# Side-chain edits to a minibinder against a Planktothrix DUF306 protein

The starting design was a helical minibinder of 63 residues, and the modelling could not place it on its target with any confidence. That target was a DUF306 domain-containing protein from Planktothrix.

Target sequence: MKKLLLSLSVASLSILSMINPSMASDALSGTSWKLISWGNEKSTQTPLDETEITLQFENDQISGSSSCNRYFASYTIEDEQLKFGVAGRTQMACPEEIMKQEDQFLSALEKSRTFEINAEGKLQINYKTNQGYGVMIFTPNQPE

Starting binder sequence: QDPATIFEQNRVTTAEEARALYREHREAYKENALQSPEGRRDYRIFQRAFMRTYRALLREEAQ

In silico complex, binder last:
Amino acid sequence: MKKLLLSLSVASLSILSMINPSMASDALSGTSWKLISWGNEKSTQTPLDETEITLQFENDQISGSSSCNRYFASYTIEDEQLKFGVAGRTQMACPEEIMKQEDQFLSALEKSRTFEINAEGKLQINYKTNQGYGVMIFTPNQPE
Amino acid sequence: QDPATIFEQNRVTTAEEARALYREHREAYKENALQSPEGRRDYRIFQRAFMRTYRALLREEAQ
Repeated sequence: MKKLLLSLSVASLSILSMINPSMASDALSGTSWKLISWGNEKSTQTPLDETEITLQFENDQISGSSSCNRYFASYTIEDEQLKFGVAGRTQMACPEEIMKQEDQFLSALEKSRTFEINAEGKLQINYKTNQGYGVMIFTPNQPE
Repeated sequence: QDPATIFEQNRVTTAEEARALYREHREAYKENALQSPEGRRDYRIFQRAFMRTYRALLREEAQ
């Protein structure tokens, strides 16, 4: 009947607290997006008409369409910093111009550095290439 | 004002209203985020509250 047994229960609560991180608390988790433009101020591109590029954040991973294929990568966020792991993708073949767009998107994604939700409610992701900085602009999309 | 409830407290009922309120307050939250950990936390909460509100309203208006 010693109070030492009750102190053990309190220690258990503290341990539970430490192993329950707020992994779903970032601003992007659970959101879904559609790419509407990318590039720099002088060379802005839009996705080819017959294609769709999407980006969904869930459980520390991203997934979506990269035009021809489905893709998947890890992501991490620290304040405005946003980084993606190397993307895996399915192995479908499409016309050359669609495959080129897919490669451009996945390359930009891998080179991403920062993000913001802009004043219009769009997701901006800034990326850095050997030729300088670019920006991808995404609009909200339906999850799936 | 509480970043978690600002959209409810301002009686936002349309996606355009949500966007306007976000635009109005966004720069102050960003500035505070540069100055303290509490400001960074509030900015994350504010962005999350906006996204939940805005996306729900967009979904409703698309129907």

Every structure and binding effect described here was computed, and none was measured. Each edit was made to the binder and judged against the working design, meaning the best one up to that point.

## 1. Q47H

Q47H, in helix 3, underperformed the starting design in silico. A flexible amide became a stiffer imidazole ring, but neither version had a reliable placement on the target, so contacts could not explain the difference. Q47 was kept.

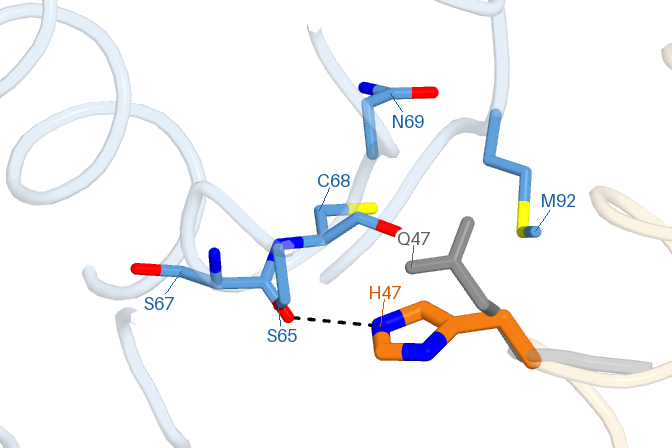
Q47H near target S65, S67, C68, N69 and M92, with the old binder laid onto the new pose, the old side chain gray, the new one orange and target residues blue. In every panel, a dashed line is a polar contact in that particular model; some don't hold up in repeat predictions, and the text doesn't count them.

## 2. R55Q

With R55Q in helix 3, the modelled interaction got much stronger. The arginine version had lacked a dependable pose, whereas Q55 rested against target T31 and P140 and hydrogen-bonded to the backbone of target S32.

Glutamine probably had the right reach to pair its amide with that strand backbone, in a spot where the longer, charged arginine was hard to accommodate. This became the working design.

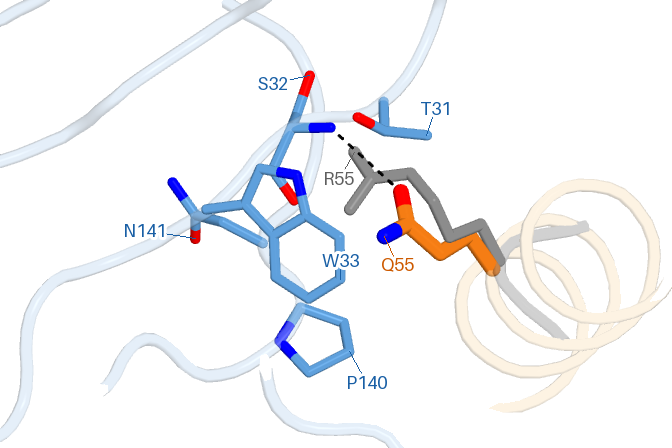
R55Q beside target T31, S32, W33, P140 and N141, with the old binder overlaid on the new pose.

## 3. R26Y

The helix 2 edit R26Y weakened the modelled interaction. Binder R26 had formed a salt bridge with target E116, hydrogen-bonded to the I117 backbone and lain along N118 and A119. Tyrosine retained only the packing on those last two.

The pose also shifted: binder Q47 picked up target I117, but binder R40 lost its salt bridge to target D79 and binder Q55 left target P140. A rigid ring may have fitted this loop less easily than a flexible chain. R26 stayed.

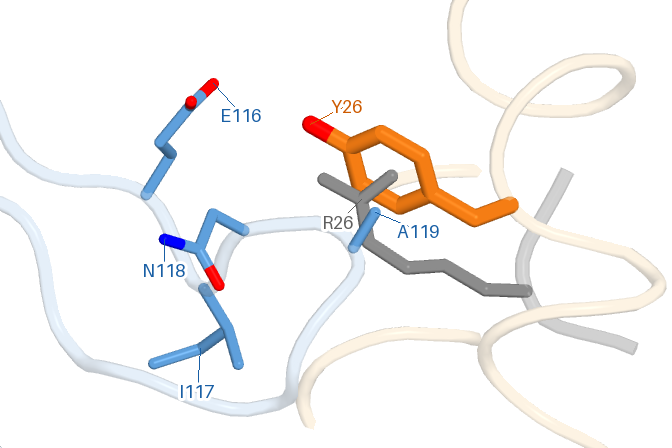
R26Y with target E116, I117, N118 and A119.

## 4. R26A

R26A underperformed the working design in silico by a wide margin. Where arginine had touched every target residue from E116 to A119, alanine made no lasting contact, and the binder moved. A methyl group was presumably too short to reach the loop, and the edit was dropped.

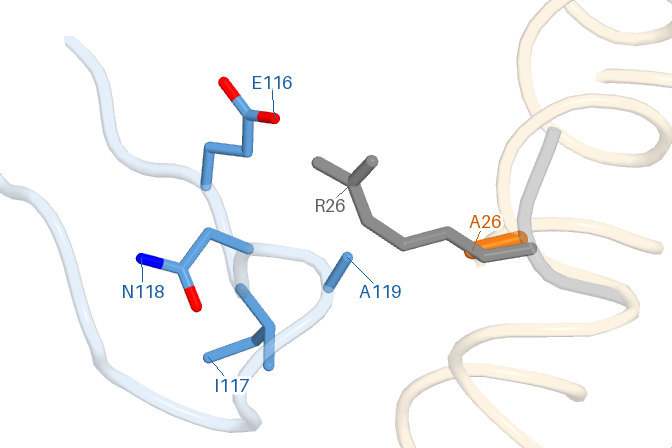
R26A facing the target stretch from E116 to A119.

## 5. R19L

R19L, also in helix 2, outperformed the working design in silico. Both the arginine and the leucine leaned on target E120, but the pose adjusted and binder R23 gained a hydrogen bond to the backbone of target A119.

Although next to a glutamate, R19 had supplied packing without a salt bridge. The more compact leucine may have done that job while letting the helix settle better. The working design now carried R19L/R55Q.

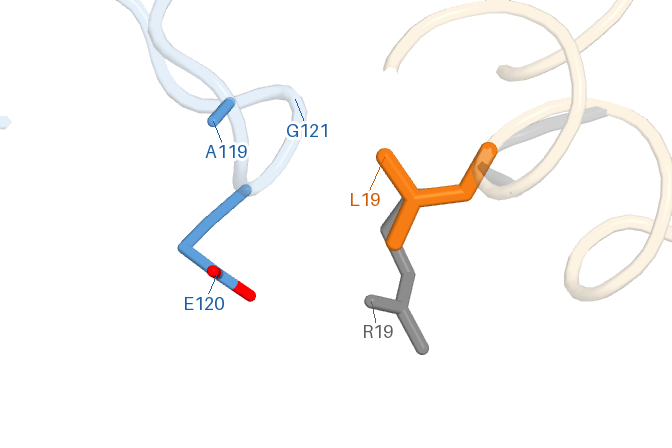
R19L next to target A119, E120 and G121.

## 6. R52M

R52M in helix 3 left the modelled interaction essentially unchanged. The arginine had no consistent partner in this design, and methionine only grazed target S29, G30 and T31. Such a glancing approach to small, mostly polar residues probably buried little hydrophobic surface. R52 was retained.

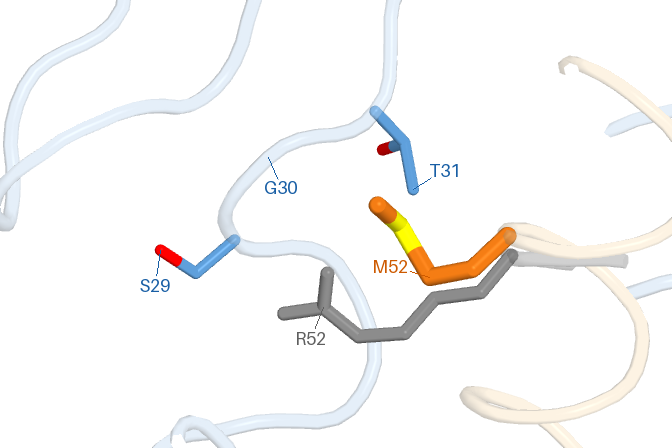
R52M alongside target S29, G30 and T31.

## 7. Q55N

The modelled interaction got much weaker with Q55N. Asparagine has the same amide as glutamine on a chain one methylene shorter, and it lost the hydrogen bond to the target S32 backbone while only brushing T31 and P140.

Along the same helix, binder R48 lost its hydrogen bond to target D26, and binder Y54 and R59 came away from target G121 and Q142, respectively. The position appeared to need a precise reach, so Q55 remained.

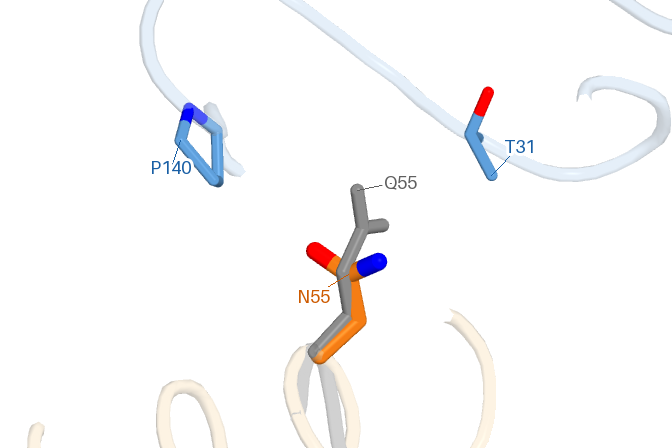
Q55N with target T31 and P140, the old binder superposed on the new pose.

## 8. L19F

L19F fell far short of the working design in silico. Leucine had sat against target E120, but with phenylalanine the binder could no longer be placed reliably. The broad, rigid ring may have been too bulky beside this loop, although there were no trustworthy new contacts to confirm that. L19 stayed.

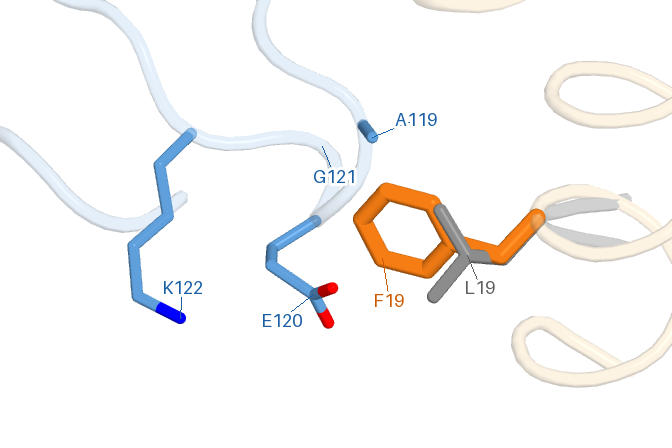
L19F near target A119, E120, G121 and K122, with the variant laid onto the earlier design's pose.

## 9. R48E

Reversing a helix 3 charge with R48E made the modelled interaction weaker. Arginine had contacted target S25 and hydrogen-bonded to the D26 backbone, while glutamate lay against D26 and A27 without that bond. Binder Y54 also lost target G121, and binder R59 lost target Q142.

A charged glutamate cannot donate a hydrogen bond to a backbone carbonyl, and it may also have been repelled by the aspartate. The edit was discarded.

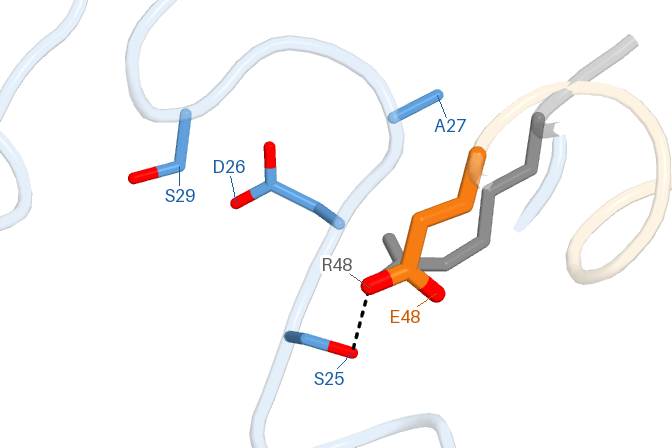
R48E beside target S25, D26, A27 and S29.

## 10. R26M

R26M performed about as well as the working design in silico. Methionine preserved the packing against target N118 and A119, while giving up the E116 salt bridge and the hydrogen bond to the I117 backbone.

This suggested that much of arginine's value lay in its long, flexible chain. Exposed salt bridges often contribute little overall, because both partners must shed water to form them. With no gain from the edit, R26 was kept.

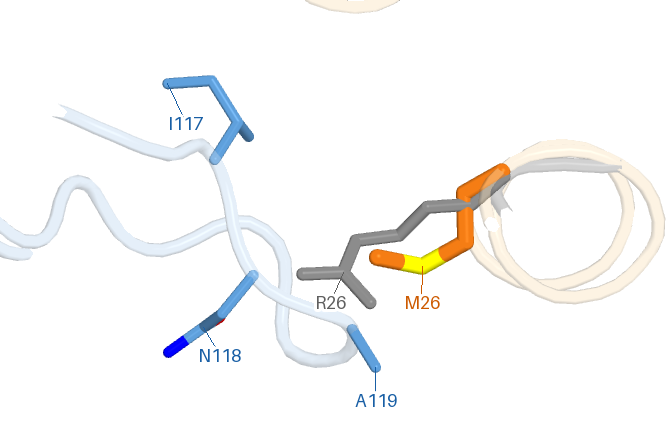
R26M with target I117, N118 and A119, the old binder overlaid on the new pose.

## 11. Y54Q

Y54Q in helix 3 made no appreciable difference in silico. Tyrosine had covered target G121 and P140, whereas glutamine stayed on P140 and hydrogen-bonded to the G121 backbone.

Elsewhere, binder Q47 gained packing and a backbone hydrogen bond at target I117, and binder M51 reached target L28, but binder R23 stopped packing against target A119. The gains and losses may have roughly cancelled. The working design kept Y54.

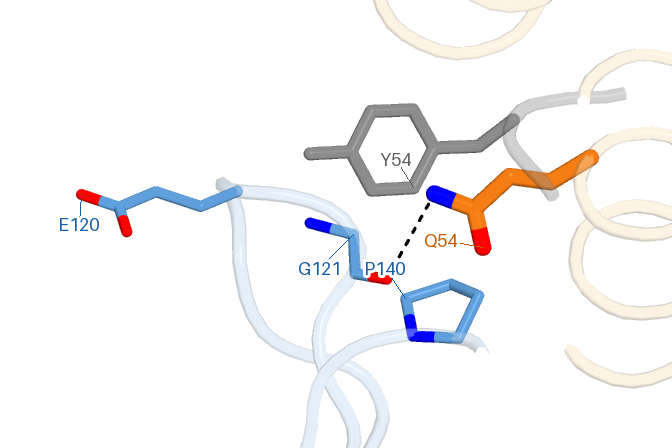
Y54Q among target E120, G121 and P140.

## 12. R26N

R26N greatly weakened the modelled interaction. Arginine's contacts with target E116 through A119 were reduced to a faint touch on I117. Like alanine, asparagine failed to pack against N118 and A119, which methionine had managed, so length seemed to matter more here than polarity. The edit was not kept.

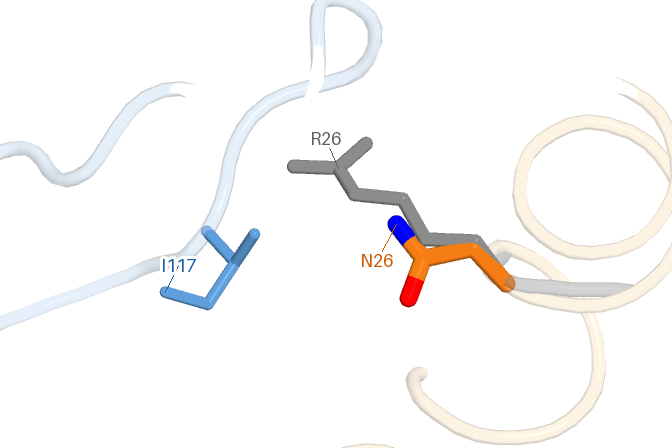
R26N near target I117, with the old binder superposed on the new pose.

## 13. R40K

The conservative helix 3 edit R40K roughly matched the working design in silico. Arginine had packed against target D79 and formed a salt bridge with it, while lysine hardly reached it. That ion pair therefore seemed to contribute little to predicted binding. R40 stayed in place.

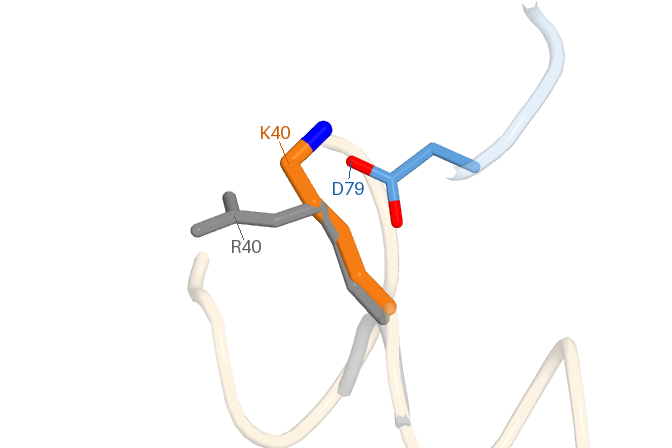
R40K opposite target D79.

## 14. R23H

With R23H in helix 2, the design underperformed in silico. Arginine had rested on target A119, hydrogen-bonded to its backbone and formed a salt bridge with E120. Histidine instead bonded to the backbones of target I117 and N118 and lay against N118 and A119.

The pose shifted, bringing binder L19 onto target G121 and binder Y43 into packing and hydrogen bonding with target E80. However, binder Y22 and R26 both lost their hydrogen bonds to target I117, and Y22 lost its packing there too. The new contacts apparently did not repay those displaced, and R23 was retained.

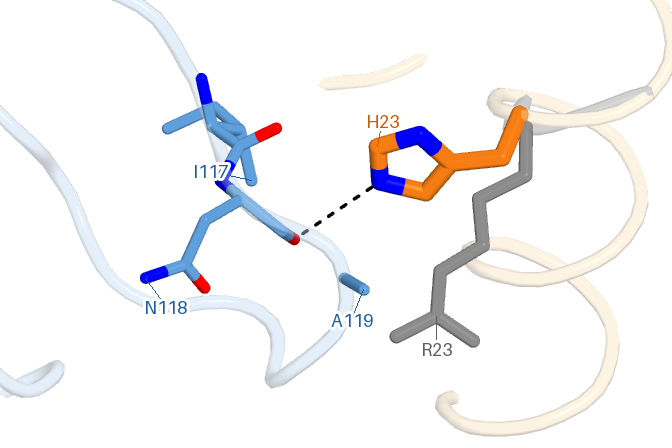
R23H with target I117, N118 and A119, the old binder laid onto the new pose.

## 15. F50L

F50L in helix 3 underperformed heavily in silico. Phenylalanine had spanned target I117 and G121, but leucine reached only I117. Binder Y54 also lost target P140, and binder R59 lost target Q142.

A new hydrogen bond from binder Q47 to the target I117 backbone and packing of binder R48 against target D26 did not compensate. The ring's breadth probably helped seat the end of the helix, so F50 remained.

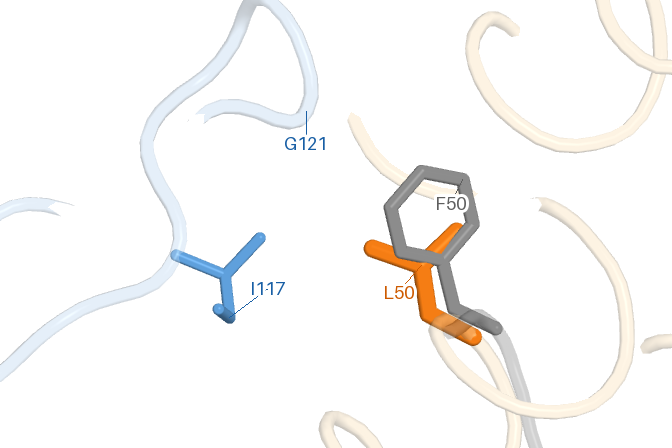
F50L against target I117 and G121.

## 16. M51L

At the next position along helix 3, M51L made the modelled interaction much stronger. Methionine had contacted target W33 and I117, and leucine held both while adding T31.

Binder R52 gained a hydrogen bond to the target S29 backbone, and binder R48 moved its backbone hydrogen bond from target D26 to S25, though binder R59 left target Q142. Branched and less flexible, leucine plausibly filled this largely hydrophobic patch more snugly and gave up less freedom in doing so. The working design became R19L/M51L/R55Q.

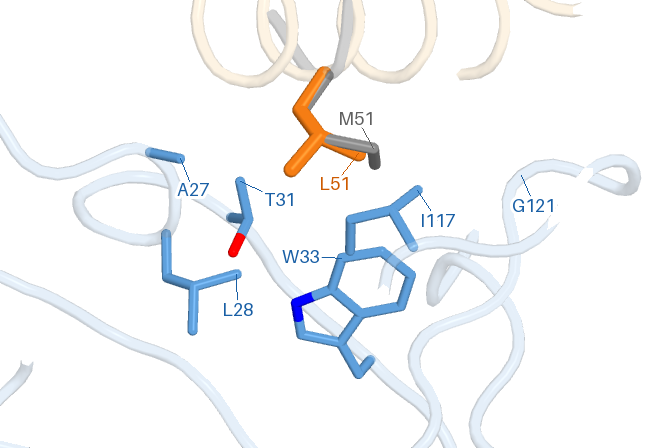
M51L surrounded by target A27, L28, T31, W33, I117 and G121.

## 17. Y22R

Y22R in helix 2 left the modelled interaction far weaker. Tyrosine had both packed against target I117 and hydrogen-bonded to its backbone, and with arginine no convincing pose remained. Arginine can donate hydrogen bonds too, but it probably could not replace a ring that covered a hydrophobic residue while holding a hydroxyl in position. Y22 was kept.

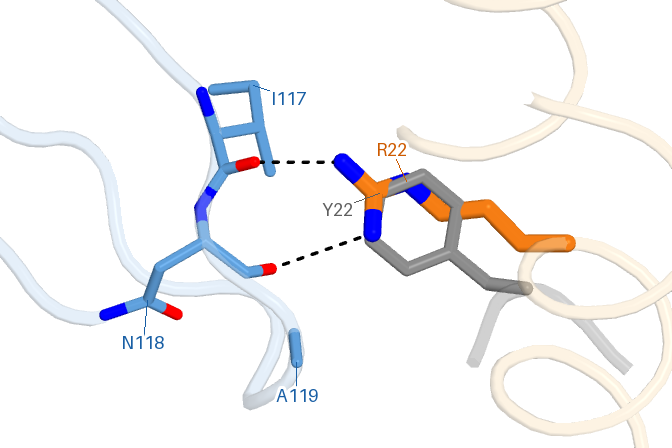
Y22R beside target I117, N118 and A119.

## 18. R23M

R23M underperformed the working design in silico by a large margin. Arginine had lain on target A119 and bonded to its backbone, whereas methionine only skimmed it. The hydrogen bond from binder R52 to target S29 disappeared as well.

Methionine had been an adequate substitute at position 26, but position 23 seemed to need both length and a hydrogen-bond donor. Histidine and methionine each offered only one of these. The edit was dropped.

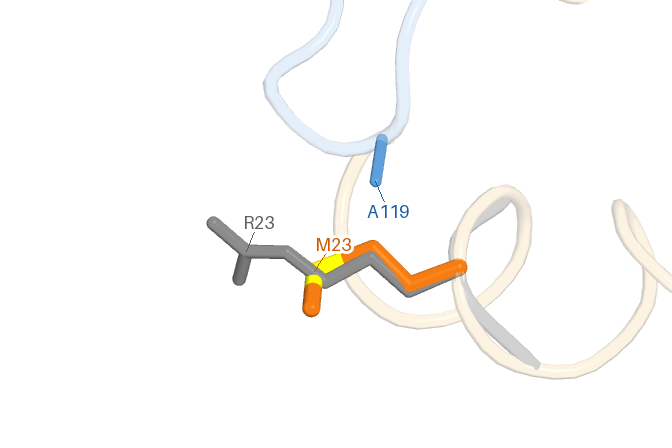
R23M near target A119, with the old binder overlaid on the new pose.

## The final design and what the predictions favored

The best design overall was R19L/M51L/R55Q, which far outperformed the start in silico and had a confidently predicted interface.

Final binder sequence: QDPATIFEQNRVTTAEEALALYREHREAYKENALQSPEGRRDYRIFQRAFLRTYQALLREEAQ

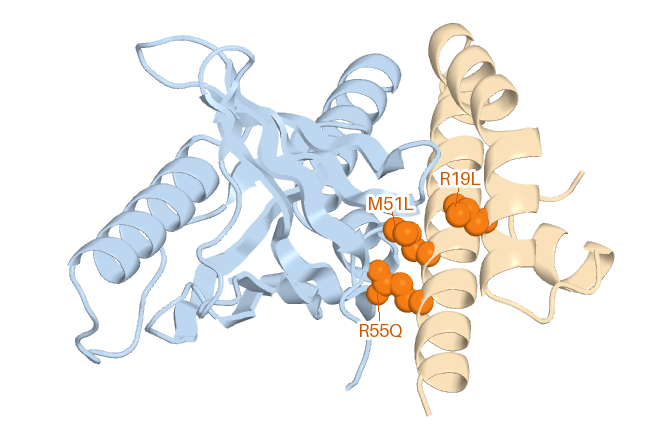
The final complex, with the target pale blue, the binder pale orange and the side chains changed by R19L/M51L/R55Q as orange spheres.

On helix 3, the predictions favored closely fitted side chains: an aromatic ring at binder position 50 across target I117 and G121, leucine at 51 against target T31, W33 and I117, and glutamine at 55 reaching the target S32 backbone. Arginine was preferred to glutamate at binder position 48, near target D26.

On helix 2, which followed target E116 to E120, they favored leucine at binder position 19, tyrosine at 22, a long hydrogen-bond donor at 23, and a long, flexible chain at 26, either arginine or methionine. Binder positions 40, 52 and 54 each tolerated the one substitute tried.

The predictions argued against shortening binder positions 26, 50 or 55, putting a ring at 19 or 26, or trading away the ring at 22 or the arginine at 23. Overall, they appeared to reward snug packing and well-placed hydrogen bonds to the target backbone more than salt bridges.